Interviewer: Which surface of the target does this binder cover?

Designer: A long, largely hydrophobic helical face of a WXG100 family type VII secretion target from Dermacoccaceae, lined with leucines and alanines and edged with polar residues. The structures and outcomes here are all predictions, with no measured affinities behind them.

Interviewer: The target sequence is: MAFKGMDVDILTGVHTQLTSLQGQLDTLIQQLTTQVNTAHEHWDGSDSTQFESEWASSHKVALTNASHAITSFASKLNSNIQAQEQTSSTY

The starting design, a 93-residue minibinder, is: LKALKKNLKKLAKVFAKIAKLISKAVDKLRFSRPFRRFAKALERYAKAFSDDGDDDSTDEYRDILNDDDDHHDDAYKARKDLFKAIPDLVEAL

Predicted structure:
């Protein structure tokens, strides 16, 4: 009766897309790390060294921490979707 | 270099999609304020990261001569906001 098929469908779609995008995020972090190192090899100068340092110490760390937080959020989202479905069917 | 810029743009798009998805779930499930702050911080970081990656006007030959003040882009601010939002999110989980 309180079954909200559209809300469950929307939230299930959100969870699926979020999981897929999290995988893409991890792949991009790895690819960008490699590409930063490659750019450093082509540019033997302080600007390429500074960019590599900023990537390693700032952006990569922020992205990795965000990836872990996104994983935890996706788990919480899935738990909430399951609770909504159980509430609707338990009557 | 060109592949790097492409992947930075792709990263920004992925982040923006993730932030939008998180915001939608937070609104639908009425999650607490730390989750909303996390979603906003992600979105701001993605936007700043994209703008930083597309802005090539000063990085070609003036990076060192202009020192770090030419780097006061939104990426530094957004990164700080993201790092502040993550512990609050973890605590709310």
């Amino acid at each position: 009766m309180a079954f909200k098929g559209m809300d469950v469908d929307i939230l299930t779609g959100v969870h699926t897309q979020l999981t897929s995008l999290q995988g893409q995020l991890d792949t991009l972090i790895q690819q960008l790390t490699t590409q930063v190192n490659t750019a450093h090899e082509h540019w033997d100068g302080s600007d390429s060294t500074q960019f590599e340092s900023e990537w390693a110490s700032s952006h990569k760390v922020a992205l990795t921490n965000a990836s872990h937080a996104i994983t935890s959020f996706a788990s919480k989202l899935n738990s909430n979707i399951q609770a909504q479905e159980q509430t609707s069917s338990t009557y | 270099l060109k592949a790097l810029k492409k992947n930075l743009k792709k990263l920004a798009k992925v982040f923006a999609k993730i932030a939008k998805l998180i915001s939608k779930a937070v609104d639908k499930l009425r999650f607490s304020r730390p989750f909303r702050r996390f979603a906003k911080a992600l979105e701001r970081y993605a936007k700043a990261f994209s703008d930083d990656g597309d802005d090539d006007s000063t990085d070609e030959y003036r990076d060192i001569l202009n020192d770090d003040d030419d780097h006061h882009d939104d990426a530094y601010k957004a990164r700080k906001d993201l790092f502040k939002a993550i512990p609050d999110l973890v605590e709310a989980l």

Each trial edits the baseline, the best binder so far. Take V14L, L21I and L93V. Binder V14 touches target L21, L25 and L28; binder L21 touches target V14, Q17 and L18; L93 meets target S72 and K76. Is predicted binding preserved?

Designer: No, it's reduced. L14 trades target L28 for Q24, I21 trades target V14 for L21, and V93 loses target S72. The altered shapes may fit less well, but no single edit can be blamed.

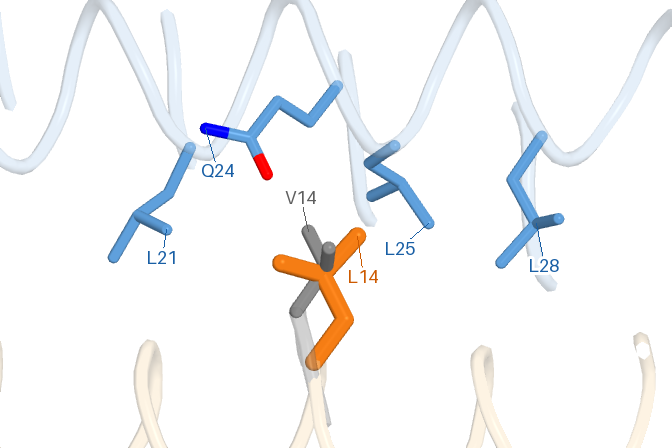
V14L beside target L21, Q24, L25 and L28, with the old side chain gray, the new one orange and target residues blue. Here and below, any dashes link polar atoms that lie close in one sampled model; the discussion ignores those that don't recur across predictions.

Interviewer: Do F31A, D63P and I86V make a weaker binder? F31 rests on target F73, K76 and N80, I86 on target N65 and A69, and D63 has no lasting contact.

Designer: Yes, far weaker in the prediction, with no reliable bound arrangement. Shrinking two contact residues could remove support, and proline could disrupt the third helix.

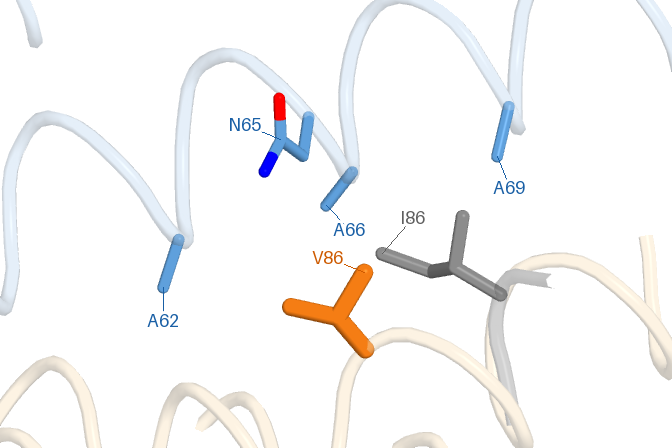
I86V overlaid on the earlier design's pose, near target A62, N65, A66 and A69.

Interviewer: Say what V14L, L21H and H71Q do. The first two revisit the leucine-rich patch, and H71 has no steady partner.

Designer: Nothing notable; the modelled interaction holds. L14 shifts as before, H21 keeps target Q17 and L18, and Q71 stays uninvolved. V14L seems tolerable, which casts suspicion on its earlier companions.

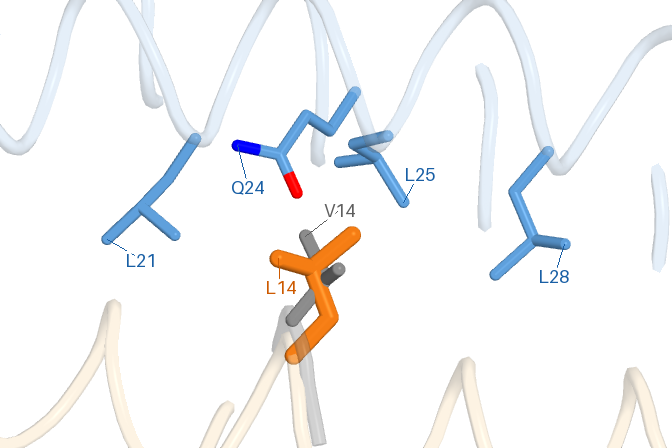
V14L with target L21, Q24, L25 and L28.

Interviewer: Would I18V, L42V and F83L give a firmer hold? I18 touches target L18, L21 and I70; L42 touches target I70; F83 covers target V61, A62 and N65.

Designer: No, it's predicted to hold about as firmly. V18 keeps its partners, V42 loses contact, and L83 retains only target A62. Apparently these positions can spare some bulk.

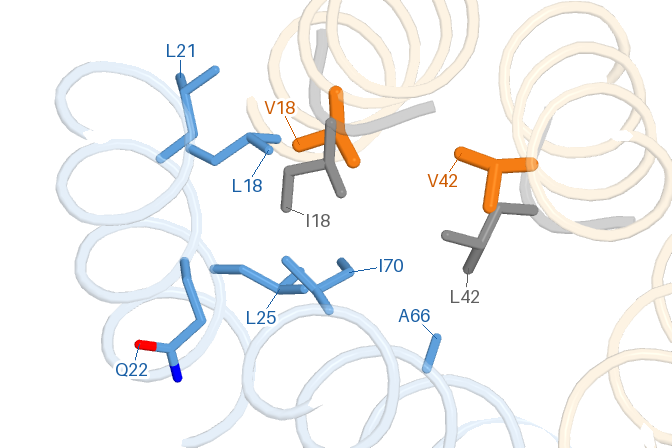
I18V and L42V among target L18, L21, L25, A66 and I70.

Interviewer: I only have budget for improvements. Do N7L, D52Y and F83L qualify? N7 lies against target L28 and L32 and hydrogen-bonds to Q35, D52 has no steady partner, and F83 is as before.

Designer: They qualify; predicted binding goes up, and this becomes the baseline. L7 gives up the hydrogen bond and nestles against target Q31, L32 and Q35. Y52 makes no steady contact, and L83 keeps target A62. Leucine plausibly suits that greasy patch better than asparagine, though N7L isn't isolated.

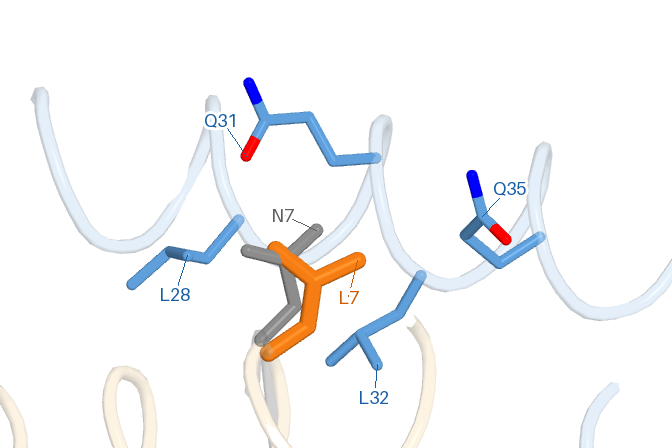
N7L beside target L28, Q31, L32 and Q35.

Interviewer: What happens to affinity with F35E, Y45N and L83Y? F35 touches target F73 and K76, Y45 hydrogen-bonds to target H59 and touches A62 and L63, and L83 sits on target A62.

Designer: Predicted affinity falls. E35 forms a salt bridge with target K76, and Y83 hydrogen-bonds to the target backbone at S58 and A62, but N45 loses contact. Those polar bonds may not repay the loss of tyrosine's packing.

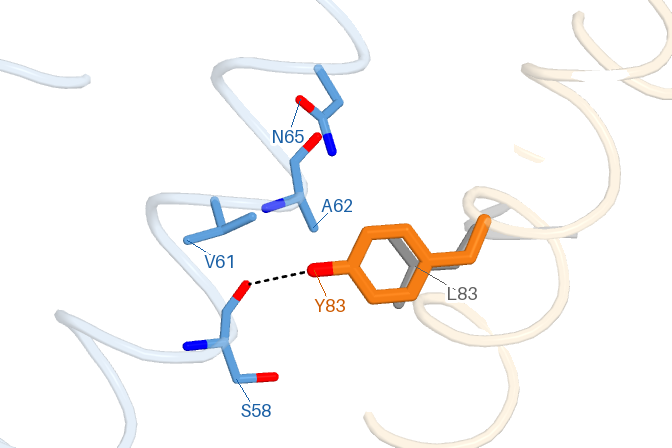
L83Y near target S58, V61, A62 and N65.

Interviewer: Is binding preserved with L8S, F35S and Y61T? L8 touches target L32, F35 still meets target F73 and K76, and Y61 grazes target F51.

Designer: Yes, essentially preserved in the model. Both serines only brush the target, and T61 loses contact. Binder Y52 now reaches target F51, perhaps compensating.

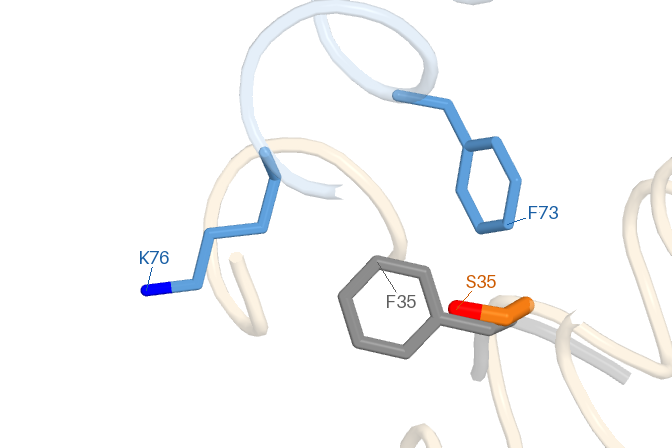
F35S beside target F73 and K76.

Interviewer: Would L29V, L65N and L93W weaken it? L29 touches target L11 and N80, L65 target F51, and L93 target S72 and K76.

Designer: Yes, a weaker binder is predicted. V29 keeps its partners, binder N65 loses contact, and W93 keeps only target S72. The fourth helix also loses packing on target A66 and A69, so bulky tryptophan may unsettle it.

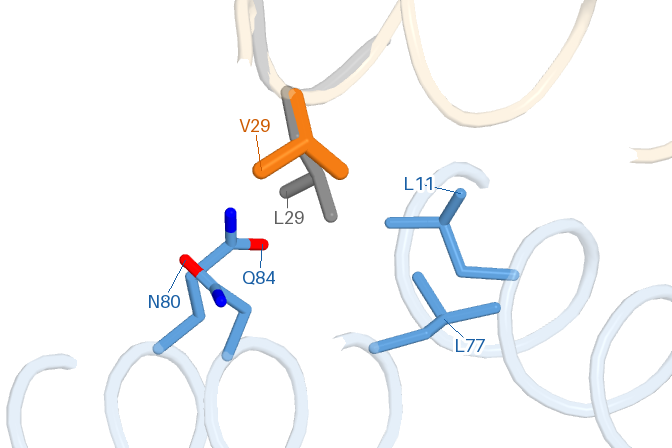
L29V with target L11, L77, N80 and Q84.

Interviewer: Say what L42K and Y61W do. L42 rests on target I70, while Y61 skims target F51.

Designer: They greatly loosen the computed interaction. Neither new residue makes steady contact. Valine and threonine lost those contacts harmlessly, so the trouble may be lysine's charge near a hydrophobic surface, or tryptophan's bulk.

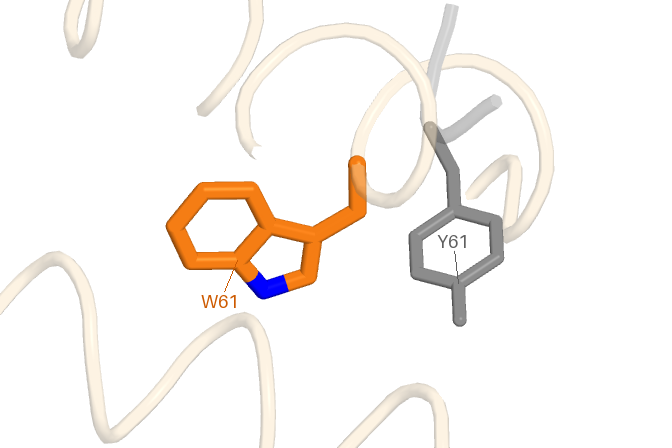
Y61W, with the old binder overlaid on the new pose and no target residue close enough to draw.

Interviewer: With L65N and Y76Q, would it hold more firmly? L65 touches target F51, and Y76 has no lasting partner.

Designer: Yes, more firmly by prediction, giving a new baseline. Binder N65 loses contact, but Q76 lies against target E54 and hydrogen-bonds to S58, while binder L8, Y52 and H72 gain contacts around target Q50 and F51. Glutamine probably suits this polar edge. L65N also appeared in a weaker variant, so Y76Q is the likelier contributor.

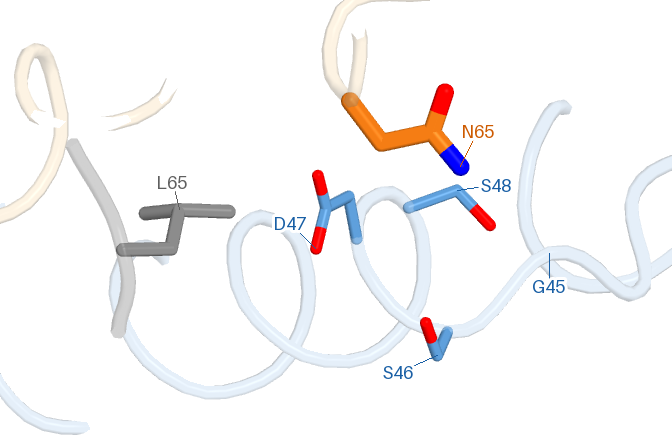
L65N near target G45, S46, D47 and S48, with the old binder overlaid on the new pose.

Interviewer: Do F31Y, F38L and N65D earn a place in my budget? F31 touches target F73, K76 and N80, F38 covers target A69 and I70, and binder N65 has no steady partner.

Designer: They don't; predicted binding drops sharply. Y31 keeps only target K76, L38 just grazes target A69, and D65 stays out of contact. Binder Q76 also loses its hydrogen bond. The two phenylalanines may supply hydrophobic coverage that their replacements can't.

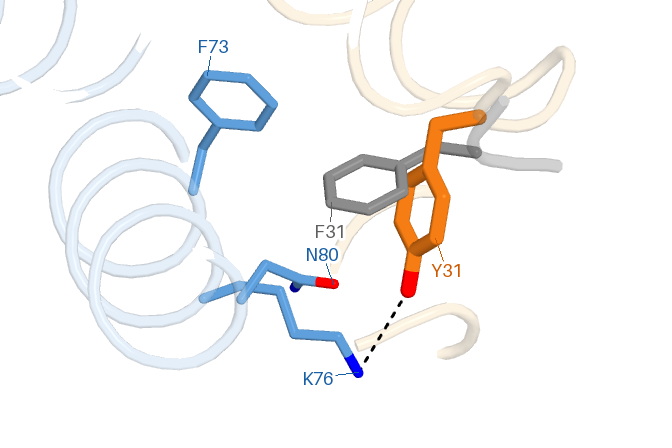
F31Y beside target F73, K76 and N80.

Interviewer: What happens with K10M, Y45L and Q76T? K10 touches target L28, Y45 bonds to target H59 and touches L63, and Q76 engages target E54 and S58.

Designer: Predicted affinity falls steeply. M10 keeps its partner, but L45 only brushes target L63, and T76 loses contact. Both shorter side chains seem unable to reach their predecessors' hydrogen-bond partners.

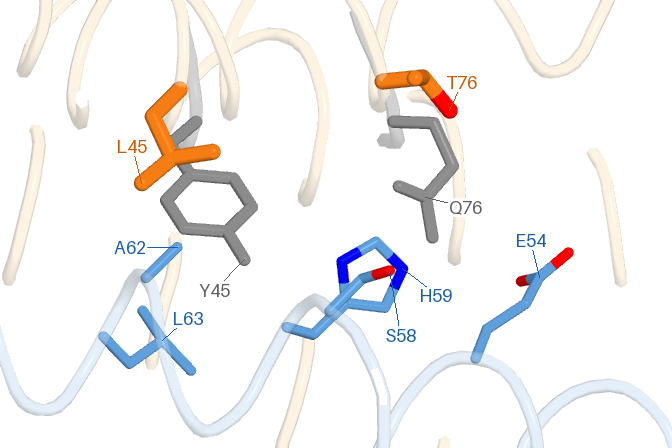
Y45L and Q76T with target E54, S58, H59, A62 and L63.

Interviewer: Is binding preserved with Y61R and D63M? Neither old residue steadily touches the target now.

Designer: Yes, the prediction is essentially unchanged. The replacements make no steady contact either, which probably explains it.

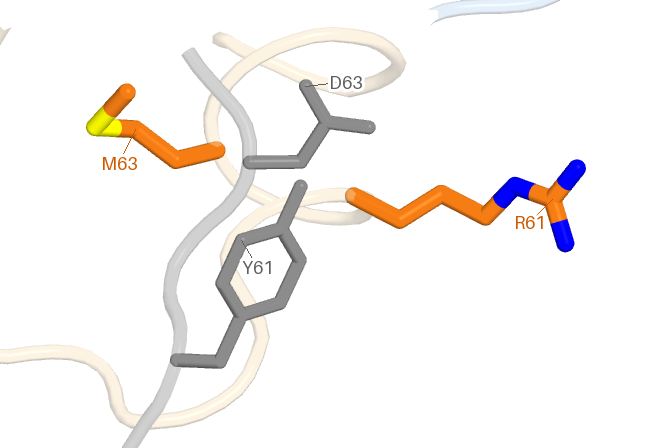
Y61R and D63M, with the old binder overlaid on the new pose and no target residue near enough to show.

Interviewer: Do L1N, F35K and L83Y make it weaker? L1 touches target W43, F35 target F73 and K76, and L83 target A62.

Designer: Yes, weaker in the model. N1 keeps its partner, K35 retains only target F73, and Y83 bonds to the backbone of target A62. Lysine may be repelled by target K76, though L83Y has now accompanied two declines and is also suspect.

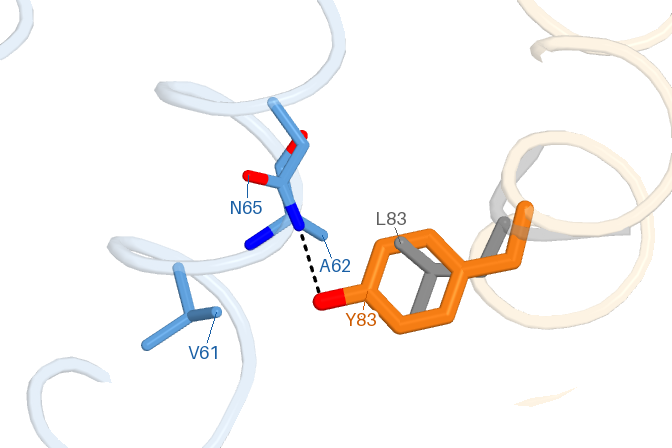
L83Y beside target V61, A62 and N65.

Interviewer: Say what A3G, L29Y and L42N do. A3 grazes target Q35, L29 touches target L11 and N80, and L42 lies by target I70.

Designer: They tighten the predicted interaction and become the baseline. G3 and Y29 keep the same partners, while N42 just brushes target A66. Binder F31 shifts from target K76 and N80 toward L77. Tyrosine may fill that end better, but the contacts don't clearly explain the gain.

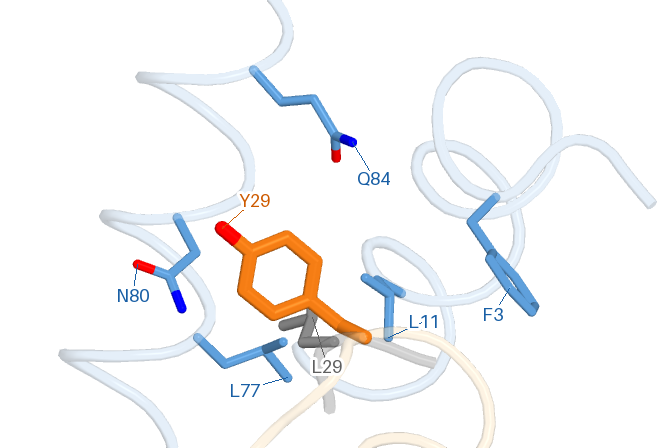
L29Y among target F3, L11, L77, N80 and Q84.

Interviewer: Would G3I, F31L and D68L give a firmer grip? G3 skims target Q35, F31 touches target F73 and L77, and D68 has no steady partner.

Designer: No, the expected grip is less firm. I3 meets target Q35, L31 touches target F3 and F73, and L68 reaches target F51, yet the first helix loses packing on target V14, L25 and F73. The new contacts may come at the cost of overall fit.

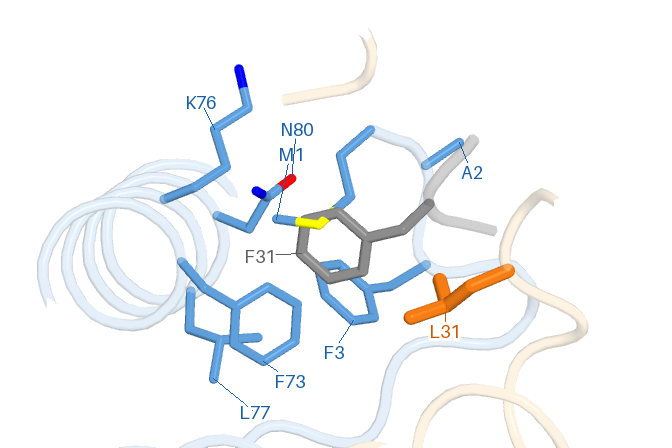
F31L near target F3, F73, K76, L77 and N80.

Interviewer: Do H72L and R79L qualify as an improvement? H72 touches target Q50 and F51, and R79 lies along target S58, H59 and A62.

Designer: They don't; computed binding goes far down. L72 keeps only target F51, and L79 touches target A62 and L63. Both abandon polar partners, suggesting that leucine suits this edge poorly.

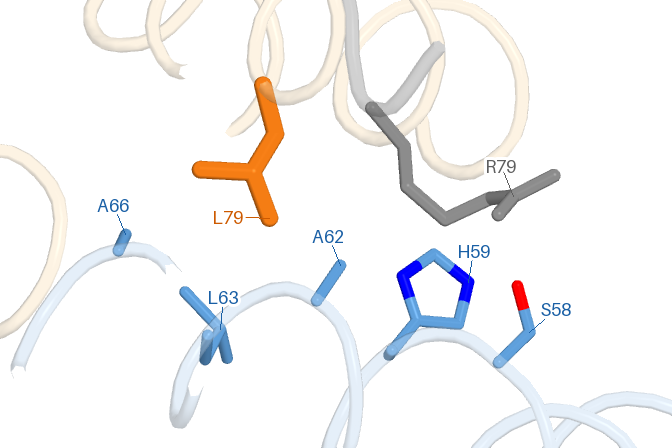
R79L with target S58, H59, A62, L63 and A66.

Interviewer: What happens to affinity with L8E, K28R and L82K? L8 touches target L32 and F51, K28 target I10, and L82 target A66.

Designer: Predicted affinity falls a long way. R28 keeps its partner, but E8 only grazes target L32, and K82 loses contact. Serine was tolerated at binder position 8 on an earlier baseline, so charge near hydrophobic surface may matter more than lost bulk.

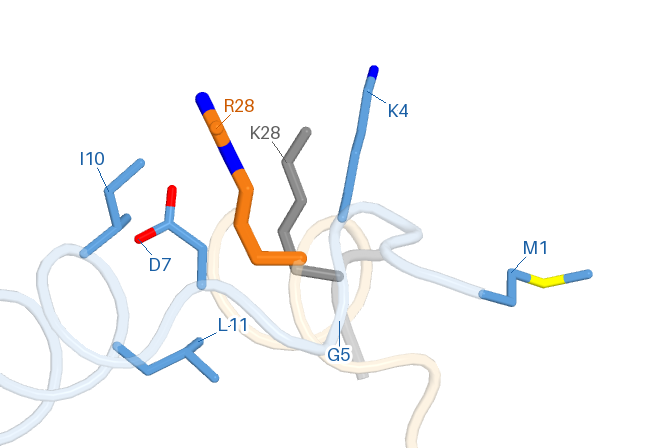
K28R near target D7, I10 and L11.

Interviewer: Which design comes out best overall?

Designer: The one carrying A3G, N7L, L29Y, L42N, D52Y, L65N, Y76Q and F83L. It's predicted to bind far better than the start, with a confidently modelled interface.

Its sequence is: LKGLKKLLKKLAKVFAKIAKLISKAVDKYRFSRPFRRFAKANERYAKAFSDYGDDDSTDEYRDINNDDDDHHDDAQKARKDLLKAIPDLVEAL

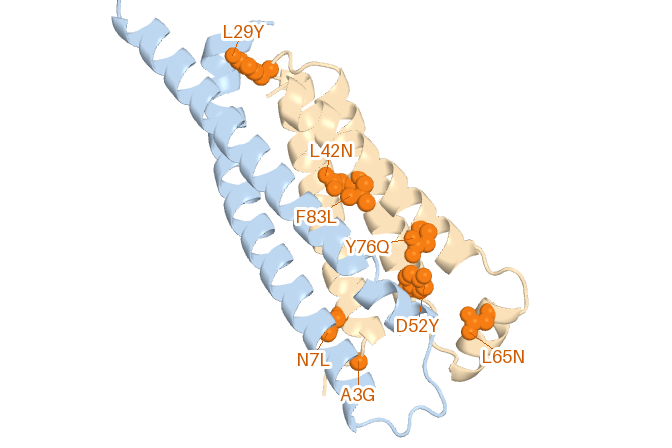
The final complex, with the target pale blue, the binder pale orange and side chains that differ from the start as orange spheres.

Interviewer: So what does this target want from a binder?

Designer: The predictions favor hydrophobic side chains along the first helix, with binder L7, L11, V14, F15 and I18 covering the target's leucines. They favor aromatic rings at binder F31 and F38, against target F73, L77, A69 and I70, and are compatible with tyrosine at 29. Binder L82, L83 and I86 cover the target's alanines.

At the polar edge, they favor side chains with reach and hydrogen-bonding groups: binder Y45 for target H59, Q76 for target E54 and S58, and H72 and R79 alongside.

They disfavor charges at binder positions 8, 42 and 82, leucines at 72 and 79, tyrosine at 83, proline in the third helix, and replacing F31 or Y45. Every trial combines edits, so advice on any one position remains an inference.